User: An exposed glutamate sits just beyond a pair of cysteines in this target, a type II toxin-antitoxin system MqsA family antitoxin, and a nanobody binds across it.

The target sequence is MKCVICKNGETKPGRATVTLERQETTLVIKNVPAEVCANCGEEYVDEKAASRLLKTAEEVAQRGVQVDVRSYEAA

The starting nanobody is EVQLVESGGGLVQAGGSLRLSCAASGRTIIYYAMGWFRQAPGKERTFVARIRAGDGITYYADSVKGRFTISRDNAKNTVYLQMNSLKPEDTAIYYCAASKTRLGHDYKYYWGQGTQVTVSS

Predicted structure:
């Protein structure tokens, strides 16, 4: 797709590291599928994957974990 | 919230060099993609350079490739833009930016107030 940030590049399939913060909890999820702009590097994660990450962040925060680093799981 | 303050702008002759600094506070920048944009009078703000969170991969607009280098110093919570071989067309207000990966339709950009760079011929 055309990048809306730089308005000059097209996005291509890639990976992103997503960091989510909830209160005192930091969740870092590596290797998240994303569309990445070839010109400016802006990273776009679709709504389905985004919803999974947000749910995971809420669950980790409820358990009182301060920092959790993991890789993205498609299943 | 992350707060960004640029410095290092000024007047320089064509062919000269400047280093811009962007000091961040409120949050550590290691979780943010950091970037520089610029805006010349009467024009839209345009992309200059970006360094990704995590892997640190850098991106540059074609107009500055080979002349500008973005870098970060996590210990100082600061991002730099080294500008070499400056040209009059580089004259603009330079803005530091911080962002996280766009999740669906949700995203947020944080901007500094800008620093003026003027390149005289």

How should I read the results?

Advisor: All structures and binding effects are computed estimates, untested by experiment. Numbering is sequential along each chain, not an antibody scheme, and the glutamate is target Glu42. Every mutation is in the nanobody, and each step builds on the best design so far.

User: In CDR3, Tyr109 touches target Ile5 and hydrogen-bonds to Glu42. Does Tyr109Leu gain or lose affinity?

Advisor: Neither, by prediction, so the starting design stays. Leu109 makes no steady contact, but nanobody Tyr107 takes over both roles, which probably compensates.

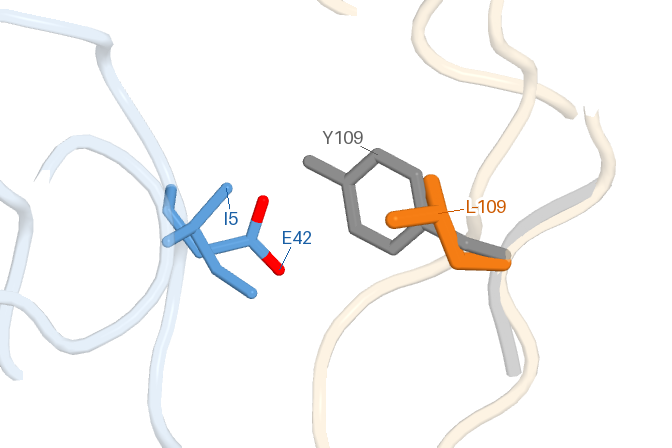
Tyr109Leu near Ile5 and Glu42, with the old side chain gray, the new one orange and target residues blue. Throughout, dashed lines are the polar contacts of just the one model drawn; the discussion ignores those that don't recur across predictions.

User: Tyr31 in CDR1 touches target Thr19 and Thr26. In CDR3, Leu103 meets target Val18, Val45 and Ala50, and Gly104 bonds backbone to backbone with Val45. Would Tyr31Leu, Leu103Ile and Gly104Trp leave binding unaffected?

Advisor: No, predicted binding drops. Leu31 only grazes the target, Ile103 trades Val45 for target Leu20 and Leu54, and Trp104 rests on target Glu47 without the backbone bond. Losing that bond may hurt, though no mutation is isolated.

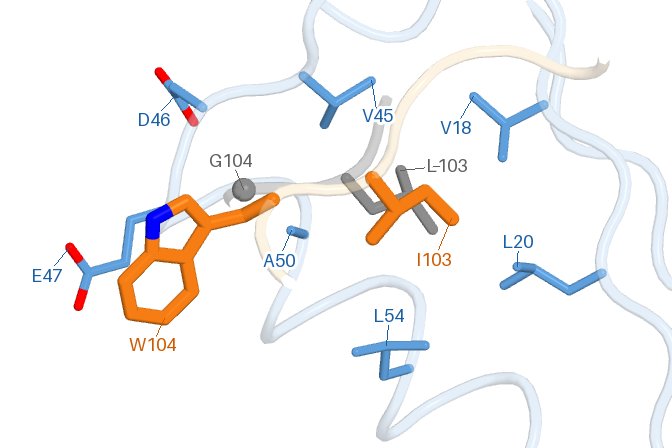
Leu103Ile and Gly104Trp among target Val18, Val45, Glu47 and Leu54.

User: Arg50 in CDR2 lies against target Gly41 and forms a salt bridge with Glu42. What is the impact of Arg50Tyr?

Advisor: Predicted binding strength falls sharply, and no reliable complex emerges. Tyrosine cannot supply the positive charge that Glu42 appears to need.

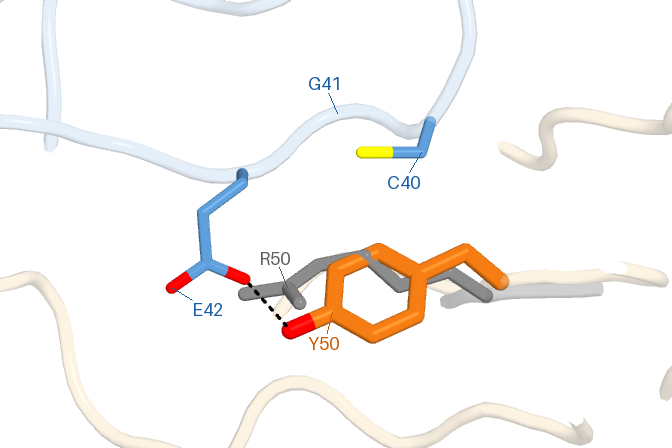
Arg50Tyr beside target Cys40, Gly41 and Glu42.

User: Tyr59 in CDR2 covers the target loop at Asn39, Cys40 and Gly41. Thr101 in CDR3 touches target Val18 and hydrogen-bonds to Glu43, while Gly104 holds the Val45 backbone. Tighter or looser after Tyr59Ile, Thr101His and Gly104Asn?

Advisor: Much looser, in the prediction. The placement is too uncertain to read contacts, although histidine may be too bulky beside Val18.

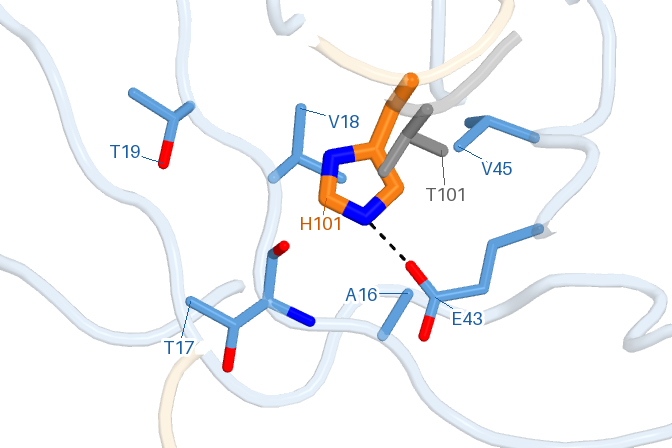
Thr101His near target Ala16, Val18 and Glu43.

User: Arg102 in CDR3 pairs its backbone with target Glu43 and Val45 and leans on Tyr44. Do Arg102Ile, Gly104Asp and Tyr109Val, which also alter the residues at Val45 and Ile5, improve binding?

Advisor: No, they are a predicted regression. Ile102 keeps the pairing and adds target Ile5 and Glu42, while Val109 only brushes Ile5. Asp104 keeps its backbone bond but sits near target Glu47, so charge repulsion is a plausible cost.

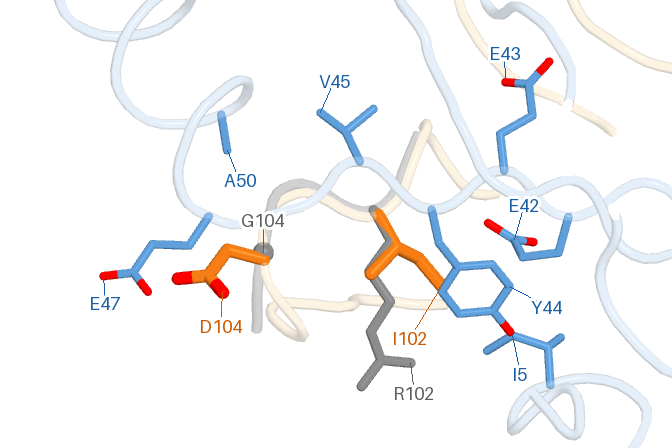
Arg102Ile and Gly104Asp near target Ile5, Tyr44, Val45 and Glu47.

User: In CDR3, Lys100 forms a salt bridge with target Glu21, Lys108 has no steady contact, and Tyr109 meets Ile5 and Glu42. Is affinity gained or lost with Lys100Gln, Lys108Glu and Tyr109Ile?

Advisor: It is predicted to be lost. The salt bridge goes, Gln100 and Ile109 skim the surface, and Glu108 stays clear. Making the nanobody more negative may suit this acidic site poorly.

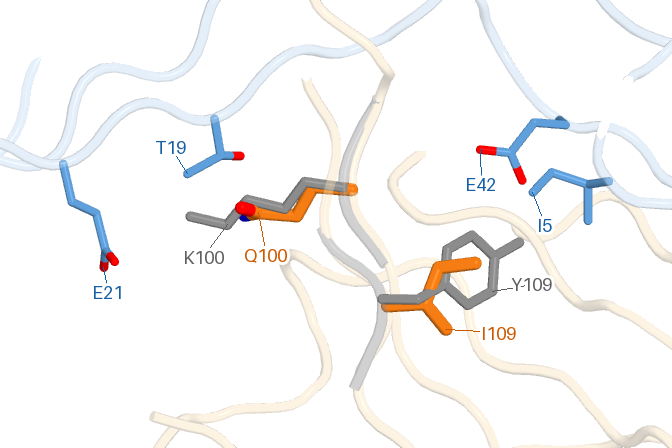
Lys100Gln and Tyr109Ile with target Ile5, Thr19, Glu21 and Glu42.

User: Tyr59 still covers the target's Cys40 loop, Thr101 meets Val18 and Glu43, and Tyr109 meets Ile5. Would binding be unchanged by Tyr59Ser, Thr101Val and Tyr109Val?

Advisor: No, it is expected to drop steeply, with no dependable binding arrangement. Serine probably leaves the loop uncovered and Val101 cannot hydrogen-bond through its side chain, but their effects cannot be separated.

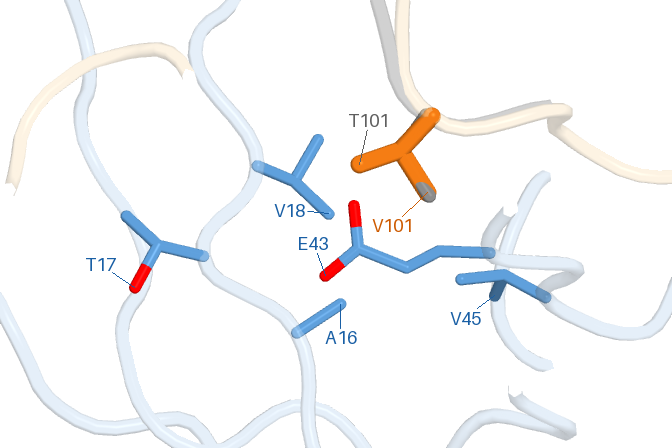
Thr101Val beside target Val18, Glu43 and Val45.

User: Thr58 in CDR2 has no steady contact, unlike Tyr59 on the loop and Tyr109 at Ile5 and Glu42. How do Thr58Ile, Tyr59Phe and Tyr109Leu affect binding strength?

Advisor: Predicted strength increases, and all three carry forward. Phe59 covers the same loop, Ile58 and Leu109 stay off the target, Tyr107 again fills in, and nanobody His105 gains a backbone hydrogen bond to target Glu47. Tyr109Leu alone is neutral, which hints at the CDR2 pair, though their contacts do not explain the gain.

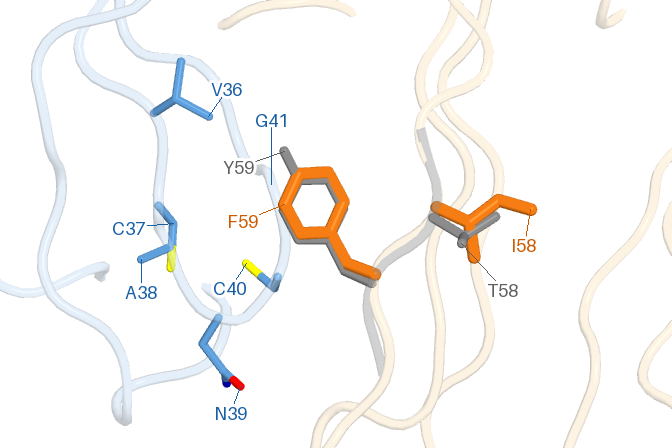
Tyr59Phe and Thr58Ile by target Asn39, Cys40 and Gly41.

User: In CDR2, Arg50 and Arg52 form salt bridges with target Glu42 and Glu43, respectively. Tyr107 now touches Ile5 and hydrogen-bonds to Glu42. Tighter or looser with Arg50Gln, Arg52Phe and Tyr107Phe?

Advisor: Far looser, as modeled, with no trustworthy pose. Glu42 loses both a charged partner and a hydroxyl, and the earlier Arg50Tyr result makes position 50 a likely contributor.

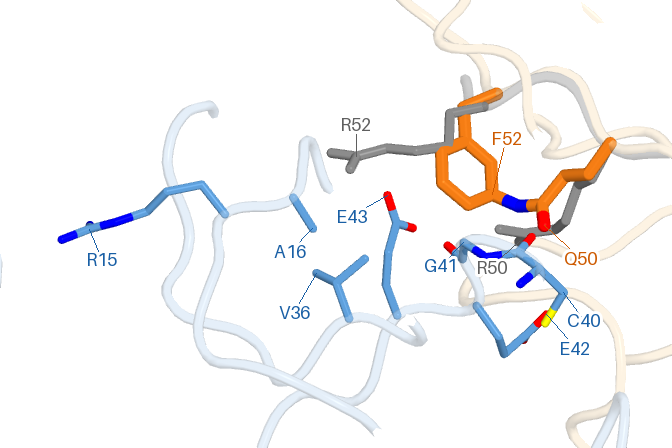
Arg52Phe and Arg50Gln, laid onto the earlier design's pose, near target Arg15, Glu42 and Glu43.

User: Tyr31 touches target Thr19, Thr26 and Val28, Thr101 meets Val18 and Glu43, Arg102 pairs with the target strand, and Leu109 is free. Are Tyr31Asn, Thr101Pro, Arg102Phe and Leu109Met an improvement?

Advisor: Yes, a predicted improvement, and all four are kept. Pro101 fits against target Ala16, Val18 and Glu43. Phe102 retains the backbone pairing while contacting Ile5, Glu42 and Tyr44, Met109 reaches Ile5, and Asn31 grazes Thr19. Nanobody Ser99 now hydrogen-bonds to Glu42 in place of Tyr107. Added nonpolar contact and a stiffer loop may outweigh the lost Lys100 and His105 interactions, but the credit is shared.

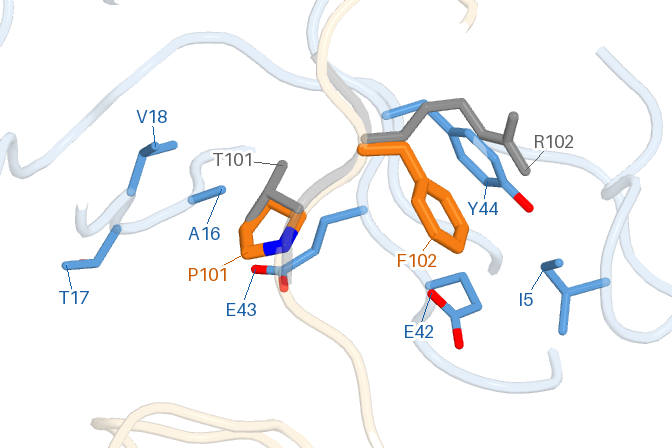
Arg102Phe and Thr101Pro against target Ile5, Ala16, Val18 and Tyr44.

User: Arg50 pairs with Glu42, Leu103 sits among target Val18, Val45, Ala50 and Leu54, and Gly104 bonds to Val45. Do Arg50Lys, Leu103Met and Gly104Pro gain or lose affinity?

Advisor: They lose a great deal of predicted affinity. Lys50 keeps the salt bridge, and Met103 shifts from Val18 toward target Leu53. Pro104 has no amide hydrogen and loses the Val45 bond, a likely part of the cost.

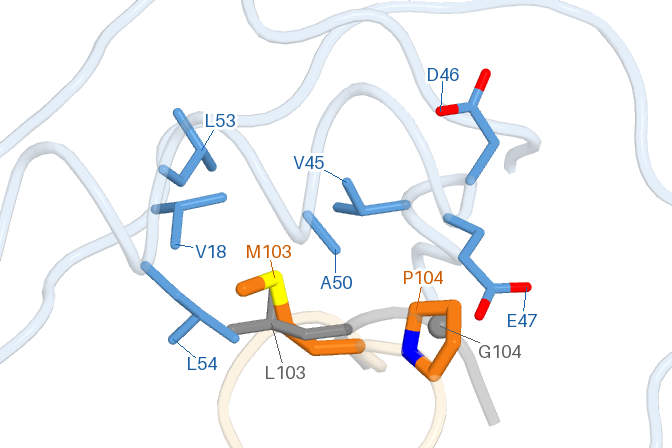
Leu103Met and Gly104Pro near target Val18, Val45, Glu47 and Leu53.

User: Phe59 covers the loop, Ser99 bonds to Glu42, Phe102 lies by Ile5 and Tyr44, and Tyr107 now touches target Val4 and Tyr44. Would Phe59Gln, Ser99Tyr, Phe102Trp and Tyr107His leave binding as it is?

Advisor: No, computed binding drops heavily, and the model finds no convincing fit. Larger residues at 99 and 102 might crowd Glu42, though any of the four could contribute.

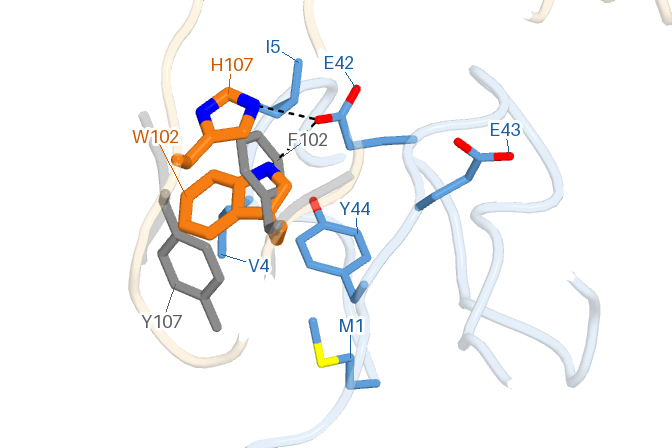
Phe102Trp and Tyr107His near target Val4, Ile5, Glu42 and Tyr44.

User: Arg52 still pairs with target Glu43, and Phe59, Phe102 and Tyr107 keep those contacts. What is the effect of Arg52Thr, Phe59Tyr, Phe102Arg and Tyr107Ser?

Advisor: Predicted binding strength decreases greatly. Thr52 and Ser107 lose contact, and Ser99 lets go of Glu42. Tyr59 and Arg102 still reach their predecessors' partners, so removing rings at 102 and 107 may weaken the packing around Tyr44.

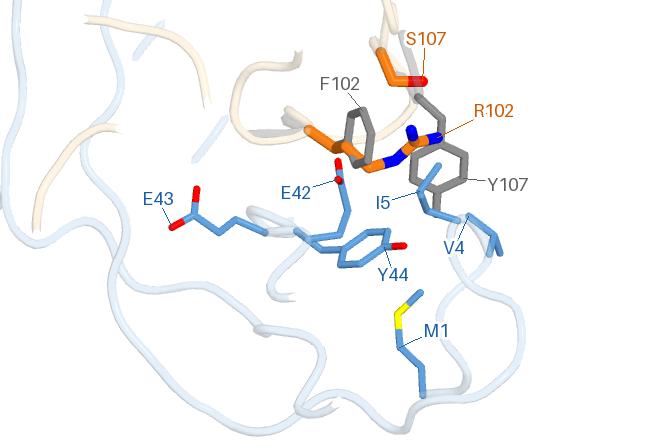
Phe102Arg and Tyr107Ser beside target Val4, Ile5 and Tyr44.

User: Take Arg52Gly alone, at that same salt bridge to Glu43. Tighter or looser?

Advisor: Tighter, by prediction, and this becomes the best design so far. Gly52 makes no steady contact, so the salt bridge appears dispensable. The contacts do not explain the gain.

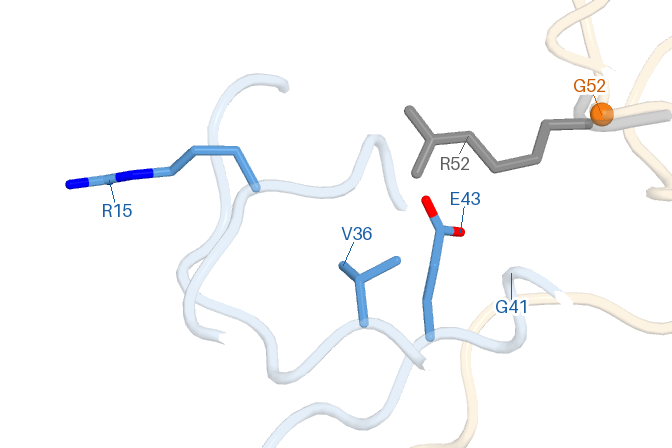
Arg52Gly near target Arg15, Val36, Gly41 and Glu43.

User: Leu103 remains among target Val18, Val45, Ala50 and Leu54. Does Leu103Glu improve binding?

Advisor: No, it is a large predicted regression, without a credible pose. Burying a charge in this hydrophobic pocket, between strand and helix, is probably costly.

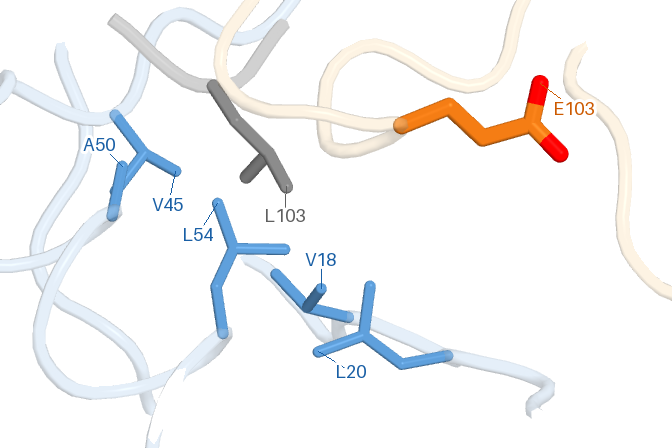
Leu103Glu, laid onto the earlier design's pose, among target Val18, Val45, Ala50 and Leu54.

User: Asn31 touches target Thr19, Phe59 covers the loop, and Phe102 meets Ile5, Glu42 and Tyr44. Does affinity rise or fall with Asn31Gly, Phe59Tyr and Phe102Leu?

Advisor: Predicted affinity falls a long way. Gly31 loses contact, while Tyr59 still covers the loop. Leu102 keeps the backbone pairing and Tyr44 but misses Ile5 and Glu42, and nanobody Leu103 and Tyr107 lose some partners. The smaller residue at 102 may unsettle CDR3, though it is not isolated.

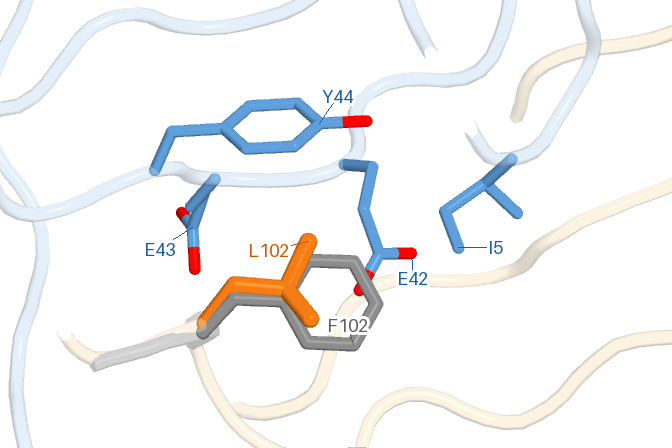
Phe102Leu near target Ile5, Glu42, Glu43 and Tyr44.

User: Pro101 rests against target Ala16, Val18 and Glu43. Is binding indifferent to Pro101Leu?

Advisor: No, it is predicted to drop sharply, and the placement becomes uncertain. This spot seems to suit compact proline or threonine, and leucine may overfill it.

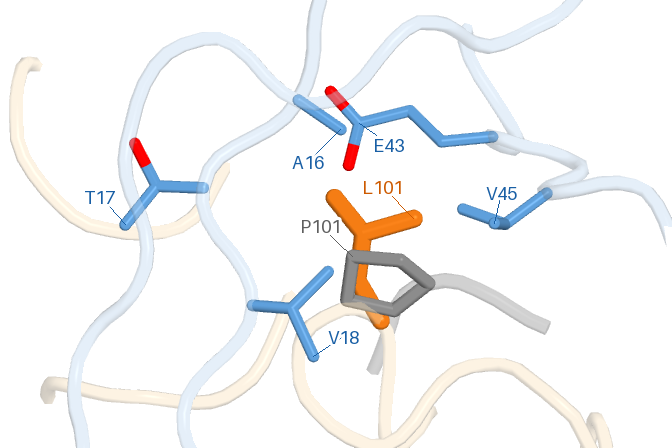
Pro101Leu, laid onto the earlier design's pose, near target Ala16, Val18 and Glu43.

User: Which design is best overall?

Advisor: The one carrying Tyr31Asn, Arg52Gly, Thr58Ile, Tyr59Phe, Thr101Pro, Arg102Phe and Tyr109Met. It is predicted to bind far better than the start, with a confidently modeled interface.

Its sequence is EVQLVESGGGLVQAGGSLRLSCAASGRTIINYAMGWFRQAPGKERTFVARIGAGDGIIFYADSVKGRFTISRDNAKNTVYLQMNSLKPEDTAIYYCAASKPFLGHDYKMYWGQGTQVTVSS

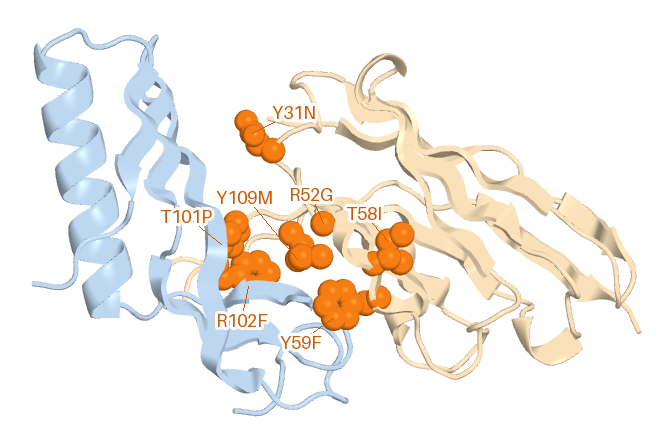
The whole final complex, with the target pale blue, the nanobody pale orange and side chains that differ from the start as orange spheres.

User: What does this target want from a binder?

Advisor: The predictions favor a CDR3 that pairs its backbone with target Glu43 and Val45. Along it, they favor compact Pro101 by Val18, aromatic Phe102 between Ile5 and Tyr44, hydrophobic Leu103 in the pocket, and Gly104. Target Glu42 is best met by positive Arg50 and a hydroxyl such as Ser99's. Nanobody Phe59 and framework Phe47 cover the region around target Cys40, while Phe37, Tyr107 and Met109 cover Val4 and Ile5. Position 52 needs no salt bridge.

The clearest things to avoid are tyrosine in place of Arg50, leucine at 101 and a negative charge at 103. With less certainty, since these mutations come only in groups, the predictions also disfavor replacing Gly104, removing the rings at 59, 102 or 107, and putting an acidic side chain near target Glu47.